# Mutations in a minibinder against a Myxococcota hydroxymyristoyl-ACP dehydratase

The site on this hydroxymyristoyl-ACP dehydratase from Myxococcota poses a mixed chemical problem. Leucine and methionine side chains lie beside histidines, acidic residues and exposed backbone, so a binder has to cover nonpolar surface without stranding polar groups. All structures and binding outcomes described here come from computed models of the complex, not from measurement.

Target sequence: MHSLLKNLPHEGPMLFLDDVEEVSWSTIRTRTTFGPDFLMVHEGAVSPLVVLELFAQSAAALMAHRQAKTDRPDVSGFLLGARKLDVHVDAFAVGDVVRTEAEEKWGAGALAQFDCRCFLGDRLVAEGAINVAAGSL

Starting binder sequence: MLKGKKVSEKVKEKGNVYVFLAKSKDYSAIAYFFKLKKSDMVHFAAYLYDLKKKKIEHLSVAIVPLEKAIKLFEKAKKLFLQ

The binder presents five strands to the site. Each mutant is made from, and compared with, the baseline, meaning the best design so far. Target residues are labelled as such; all others belong to the binder.

1. With isoleucine in place of Lys14, valine in place of Ser28 and glutamate in place of Lys37, predicted recognition of the target is far poorer than in the baseline. No reliable complex emerges. In the baseline, Lys14 hydrogen-bonds to the backbone of target Asp37, Ser28 to target Ser47, and loop residue Lys37 to the backbone of target Lys6 and Leu8. The new side chains are unsuited to donating such bonds, which may explain the loss.

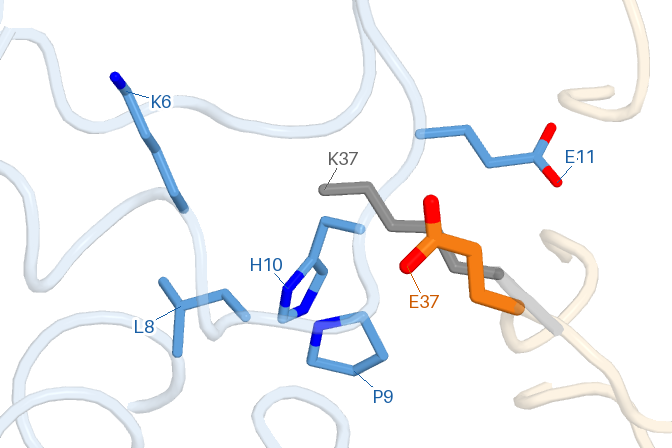
Glutamate (orange) in place of Lys37 (gray), with target Lys6, Leu8, Pro9 and Glu11 (blue). Only one of the repeated predictions is pictured each time, with dashes for its possible hydrogen bonds; a bond that most other predictions lack is treated as absent in the text.

2. Once glycine is introduced in place of Glu9, leucine in place of Phe34 and tyrosine in place of Leu59, predicted binding becomes much weaker. On strand 3, Leu34 keeps target Met14 but loses target His10, and nearby Tyr32 loses target Met14. Contacts at the other two positions persist, suggesting that the missing ring contributes.

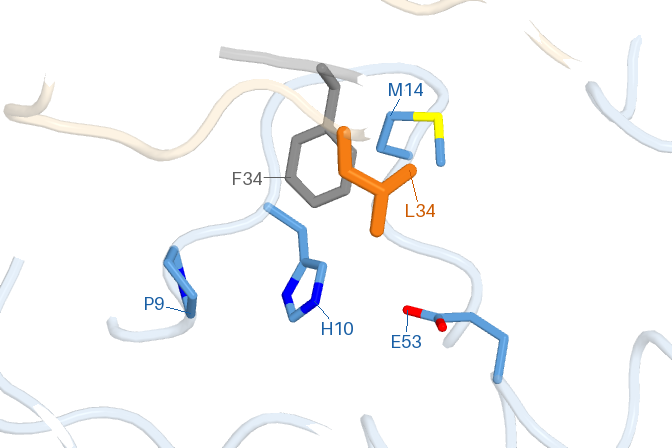
Leucine in place of Phe34, with target His10 and Met14.

3. The predicted effect of leucine in place of Ala29 and tryptophan in place of Lys54 is strongly negative. Originally, Ala29 only grazes target Leu49, and Lys54 target Leu85 and Val87. The added bulk may fit poorly, but the mutant has no dependable pose to explain the result.

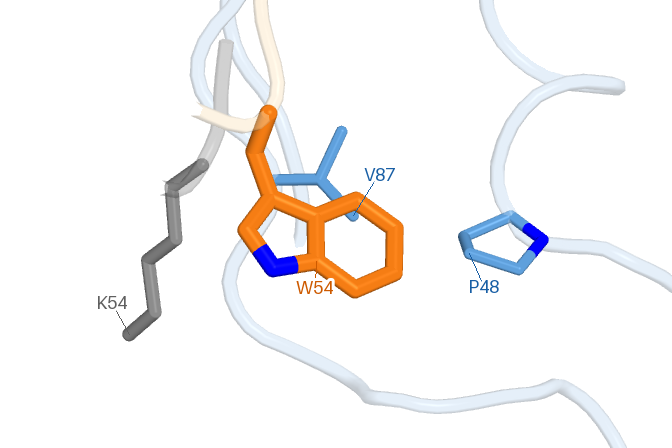
Tryptophan in place of Lys54, with target Pro48 and Val87.

4. With phenylalanine in place of Tyr47 and threonine in place of Val61, predicted recognition improves. On strand 4, Phe47 covers target Leu49, Leu52 and Leu79 as tyrosine does, without bringing a hydroxyl to this nonpolar patch. On strand 5, Thr61 rests against target Leu79 and hydrogen-bonds to its backbone, which a valine side chain cannot do. Either change could help, and both enter the baseline.

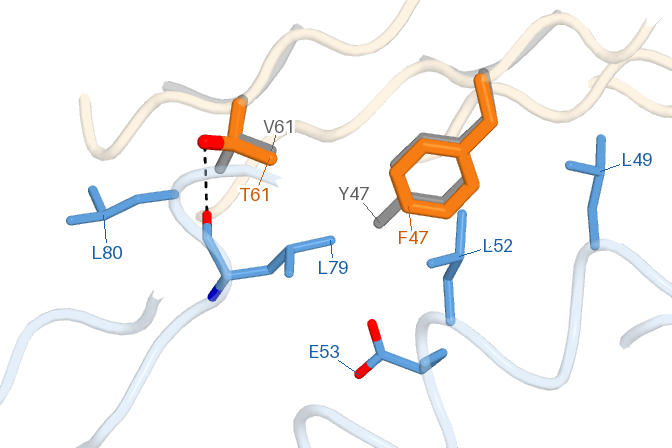
Phenylalanine in place of Tyr47 and threonine in place of Val61, with target Leu49, Leu52 and Leu79.

5. Once alanine stands in place of Leu21 and methionine in place of Ala29, the design is predicted to bind much more weakly. Leu21, on strand 2, lies against target Met40 and His42, which alanine fails to reach, while Met29 adds little. Hydrogen bonds from Ser8 and Ser28 also disappear, suggesting a wider loosening along this target loop.

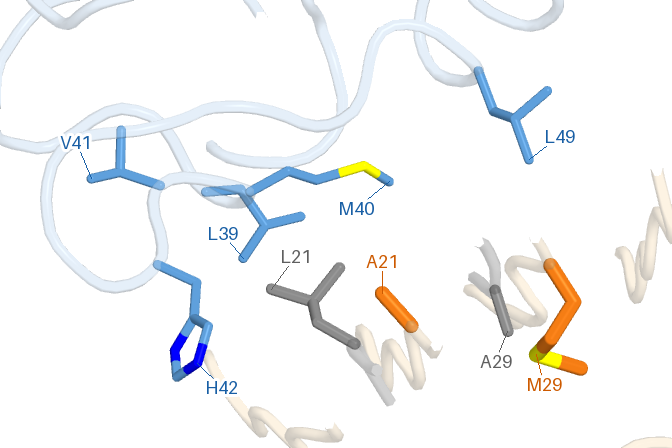
Alanine in place of Leu21 and methionine in place of Ala29, with target Met40, His42 and Leu49.

6. The computed effect of glutamate in place of Lys14 and alanine in place of Leu21 is strongly negative. On strand 1, Glu14 retains target Leu39 but loses target Pro13 and the backbone bond to target Asp37, whose charge may repel it. Ala21 again makes no lasting contact.

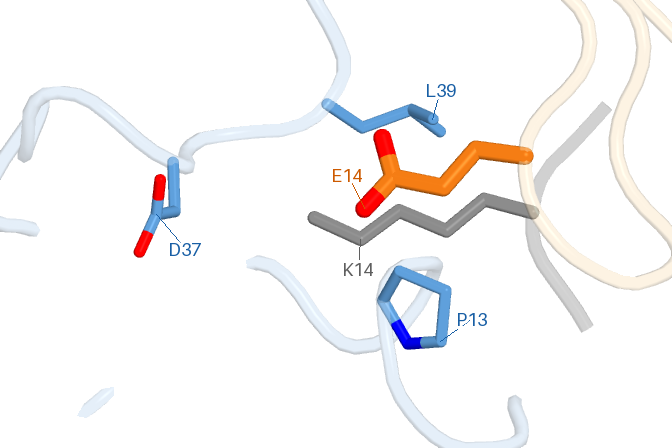
Glutamate in place of Lys14, with target Pro13, Asp37 and Leu39.

7. With tyrosine in place of Phe34, leucine in place of Ile56 and glycine in place of Ser60, predicted recognition about equals that of the baseline. Tyr34 adds a hydrogen bond to target His10, Leu56 reaches target Leu52, and position 60 remains without a steady partner. The extra contacts bring no clear gain, and the baseline stands.

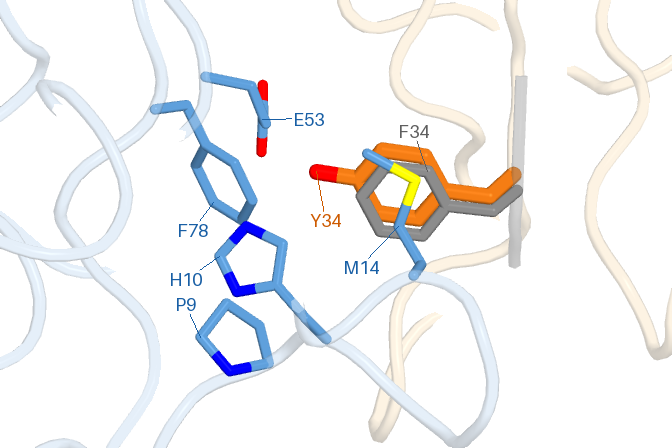
Tyrosine in place of Phe34, with target His10 and Met14.

8. Once histidine is introduced in place of Leu21, leucine in place of Ile30 and isoleucine in place of Thr61, modelled binding becomes far weaker. Positions 21 and 30 both lose target Met40, and Ile61 keeps packing but forfeits the backbone bond to target Leu79. Nonpolar and polar losses probably combine.

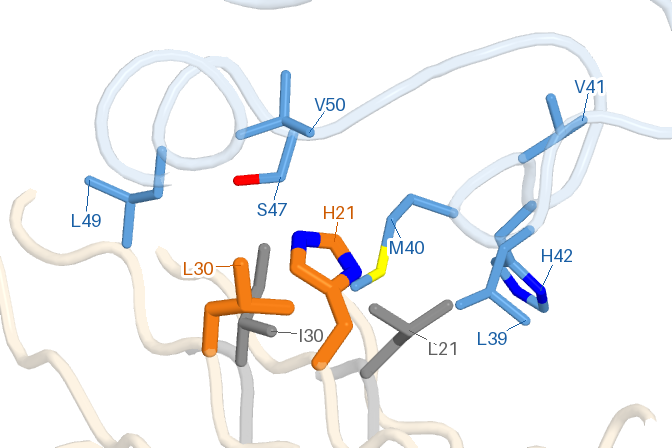
Leucine in place of Ile30 and histidine in place of Leu21, with target Met40, His42, Ser47 and Leu49.

9. The predicted effect of isoleucine in place of Leu36, glutamine in place of His43 and leucine in place of Phe47 is positive. Loop residue 36 moves from target Pro9 and Leu137 onto target Phe78, from which residue 43 largely withdraws. Leu47 keeps only target Leu49, but Leu59 picks up target Leu52, and Thr61 bonds to the backbone of target Leu80. Ser8 and Ser28 each lose a hydrogen bond, so the contacts only partly explain the gain. All three mutations are carried forward.

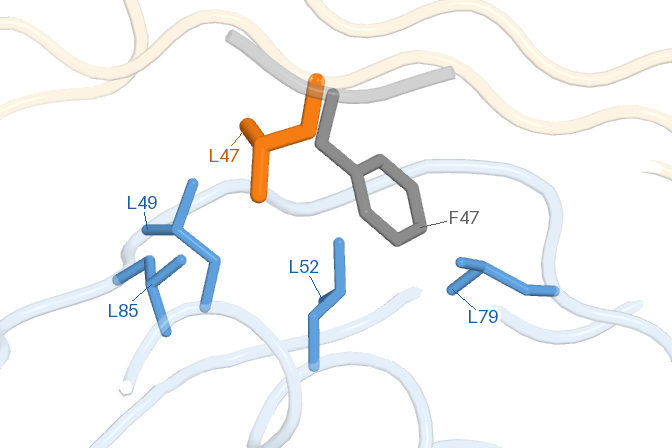
Leucine in place of Phe47, with target Leu49, Leu52 and Leu79.

10. With valine in place of both Leu21 and Ile30, and asparagine in place of Gln43, predicted recognition is poorer. Both valines still meet target Met40, but Val19 no longer does, and Asn43 only brushes target Phe78. The shorter side chains plausibly fit less snugly.

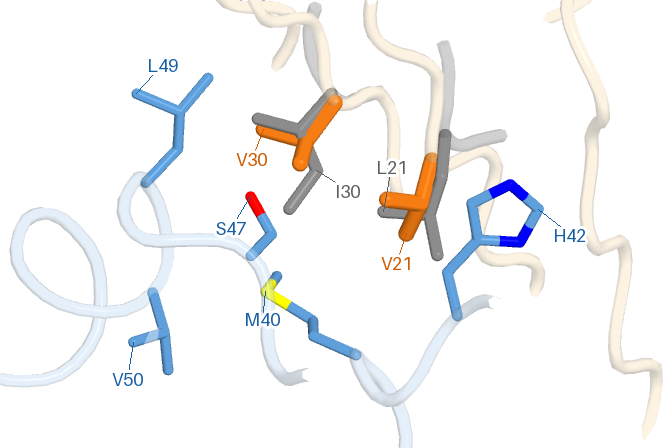
Valine in place of Ile30 and Leu21, with target Met40 and Leu49.

11. Once leucine stands in place of Ala29 and phenylalanine in place of both Tyr32 and Ile56, expected binding becomes much weaker. The mutant cannot be placed reliably on the target. Phe32 lacks the hydroxyl with which Tyr32, on strand 3, can bond to target Glu53, although crowding at position 29 or 56 could also be responsible.

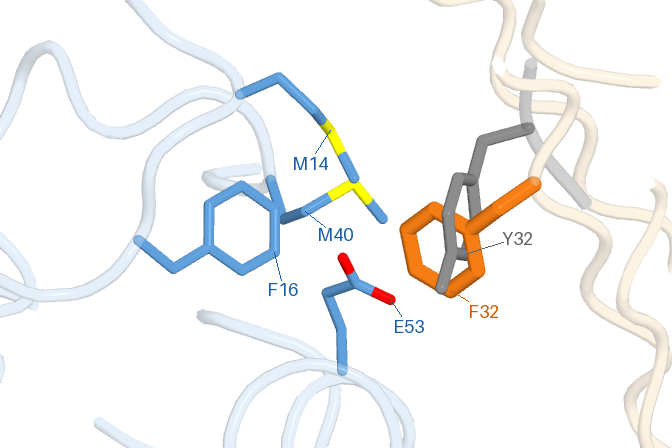
Phenylalanine in place of Tyr32, with target Met14, Met40 and Glu53.

12. The modelled effect of tyrosine in place of Phe34, phenylalanine in place of Leu47 and isoleucine in place of Leu59 is roughly neutral. Tyr34 again bonds to target His10, and Phe47 regains target Leu52 and Leu79. However, Ile59 loses target Leu52, and Tyr49 its backbone bond to target Leu85. These changes appear to cancel, and none is kept.

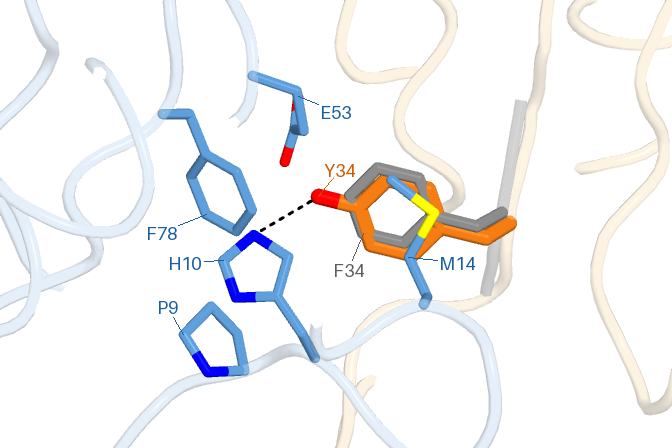
Tyrosine in place of Phe34, with target Pro9, His10 and Met14.

13. With aspartate in place of Ser28 and valine in place of Ile56, predicted recognition falls below that of the baseline. Asp28 gains a hydrogen bond to target Ser47, and Val56 still touches target Leu85. Yet Tyr49 loses target Leu85 and Leu59 loses target Leu52, so looser packing along strands 4 and 5 may outweigh the new bond.

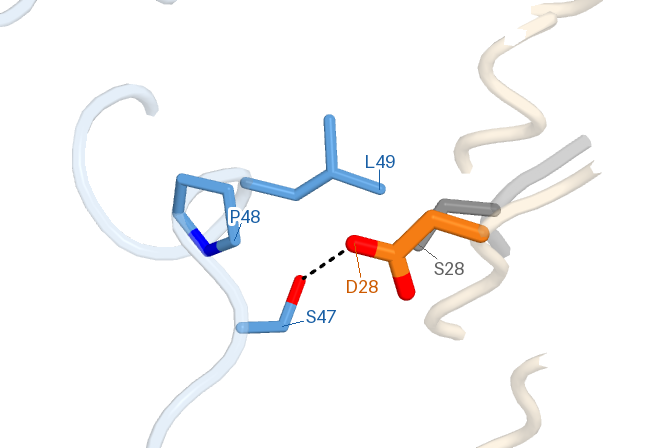
Aspartate in place of Ser28, with target Ser47, Pro48 and Leu49.

14. Once arginine is introduced in place of both Lys10 and Lys38, with alanine in place of Leu59, predicted binding becomes far weaker. Arg10 preserves the contact with target His42, and Arg38 stays peripheral. The likeliest cause is Ala59, which gives up leucine's coverage of target Leu52, Gly81 and Ala82.

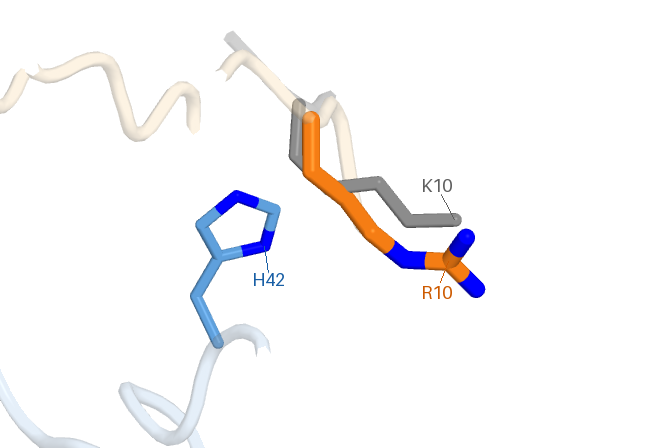
Arginine in place of Lys10, with target His42.

15. The computed effect of serine in place of Glu9, proline in place of Gly15 and lysine in place of Leu51 is positive. Loop position 51, previously without a steady partner, now forms a salt bridge with target Asp90. Ser9 and Pro15 make only glancing contacts, though proline may stiffen its loop, and Ser8 and Lys12 gain hydrogen bonds. The charge pair is a plausible contributor but is not tested alone. All three mutations join the baseline.

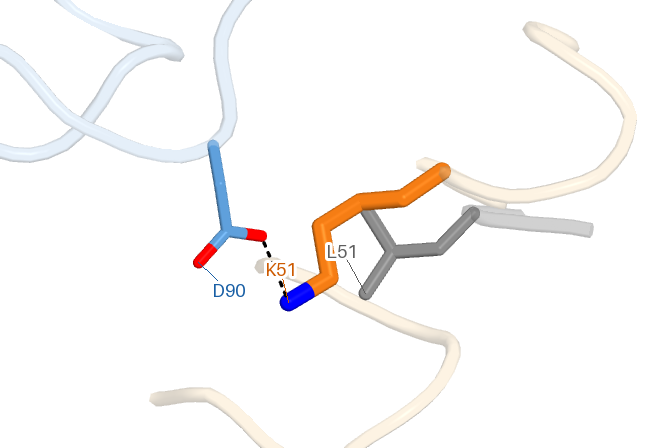
Lysine in place of Leu51, with target Asp90.

16. With glycine in place of Leu21, arginine in place of Lys23 and phenylalanine in place of Leu47, predicted recognition is far poorer. No trustworthy binding arrangement results. Because Phe47 is tolerated earlier, suspicion falls on removing Leu21 from target Met40 and His42, or on disturbing the salt bridge between Lys23 and target Glu43.

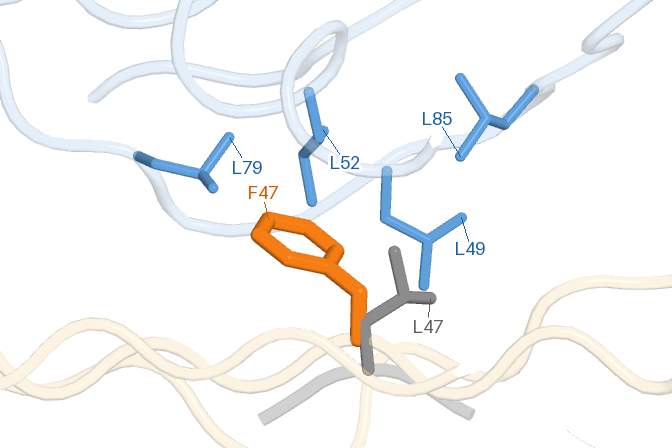
Phenylalanine in place of Leu47, laid onto the baseline pose, with target Leu49, Leu52 and Leu79.

17. Once phenylalanine stands in place of Ser8 and serine in place of Lys10, the design is expected to bind more weakly. Phe8 cannot reproduce serine's hydrogen bonds to target His42 and Glu43. Ser10 supplies a bond to target His42, but Lys12 and Lys14 lose their packing against target Leu39, suggesting that strand 1 sits less well.

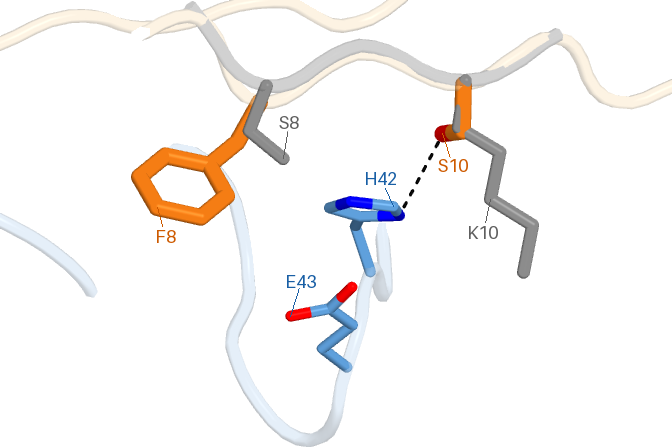
Phenylalanine in place of Ser8 and serine in place of Lys10, with target His42 and Glu43.

18. The predicted effect of alanine in place of Val19, glutamine in place of Leu21 and arginine in place of Tyr49 is strongly negative. Residue 19 shifts from target Leu39 to target Met40, and Gln21 trades leucine's packing for a backbone bond to that methionine. Arg49 loses packing against target Leu85 and the backbone bond to target Val87, while the Lys23 salt bridge disappears. Polar side chains seem to be poor substitutes on these nonpolar surfaces.

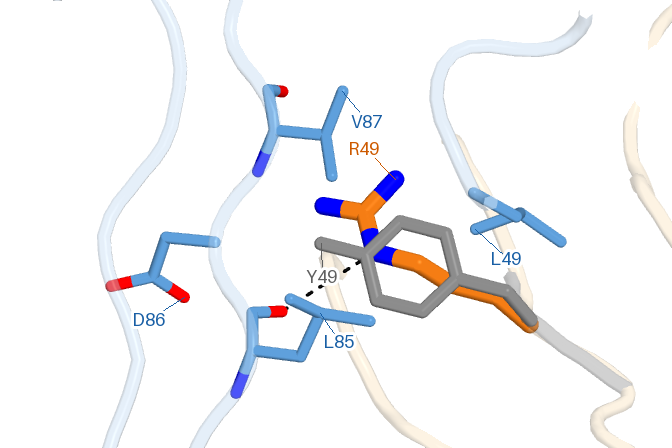
Arginine in place of Tyr49, with target Leu49, Leu85 and Val87.

The best design overall is mutant 15, which is predicted to bind far better than the starting design and has a confidently modelled interface. It combines Ser9, Pro15, Ile36, Gln43, Leu47, Lys51 and Thr61, accumulated through mutants 4, 9 and 15.

Final binder sequence: MLKGKKVSSKVKEKPNVYVFLAKSKDYSAIAYFFKIKKSDMVQFAALLYDKKKKKIEHLSTAIVPLEKAIKLFEKAKKLFLQ

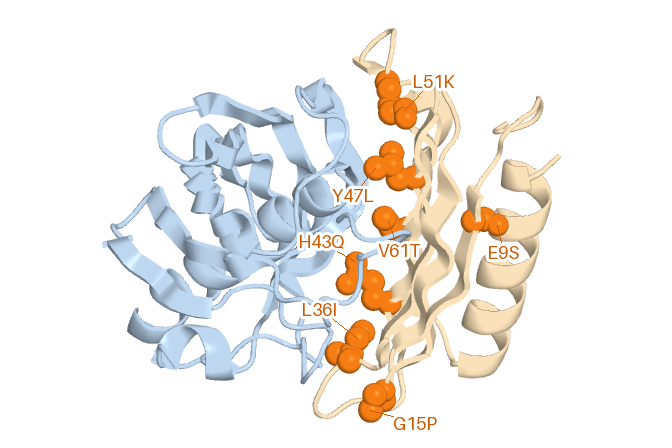
The final complex, with the target in pale blue, the binder in pale orange and side chains that differ from the start as orange spheres.

The predictions favor a well-filled nonpolar centre. Leu21 covers target Met40 and His42, Ile30 and Leu47 cover target Leu49, Leu59 lies over target Gly81 and Ala82, and Ile36 meets target Phe78. Aromatic residues complete this surface, with Tyr32 bonding to target Glu53, phenylalanine or tyrosine at position 34 against target His10 and Met14, and Tyr49 against target Leu85 and Val87.

Around that centre, the models favor polar groups with specific partners. Small hydroxyl residues suit position 8, beside target His42 and Glu43, and position 61, beside the backbone of target Leu79 and Leu80. Lys12 and Lys37 bond to target backbone, while Lys23 and Lys51 pair with target Glu43 and Asp90, respectively. The predictions argue against shrinking Leu21 or making it polar, truncating Leu59, enlarging Ala29, and removing the hydrogen-bond donors at positions 8, 14, 32, 37 and 61. Because every mutant carries several mutations, each of these preferences remains an inference.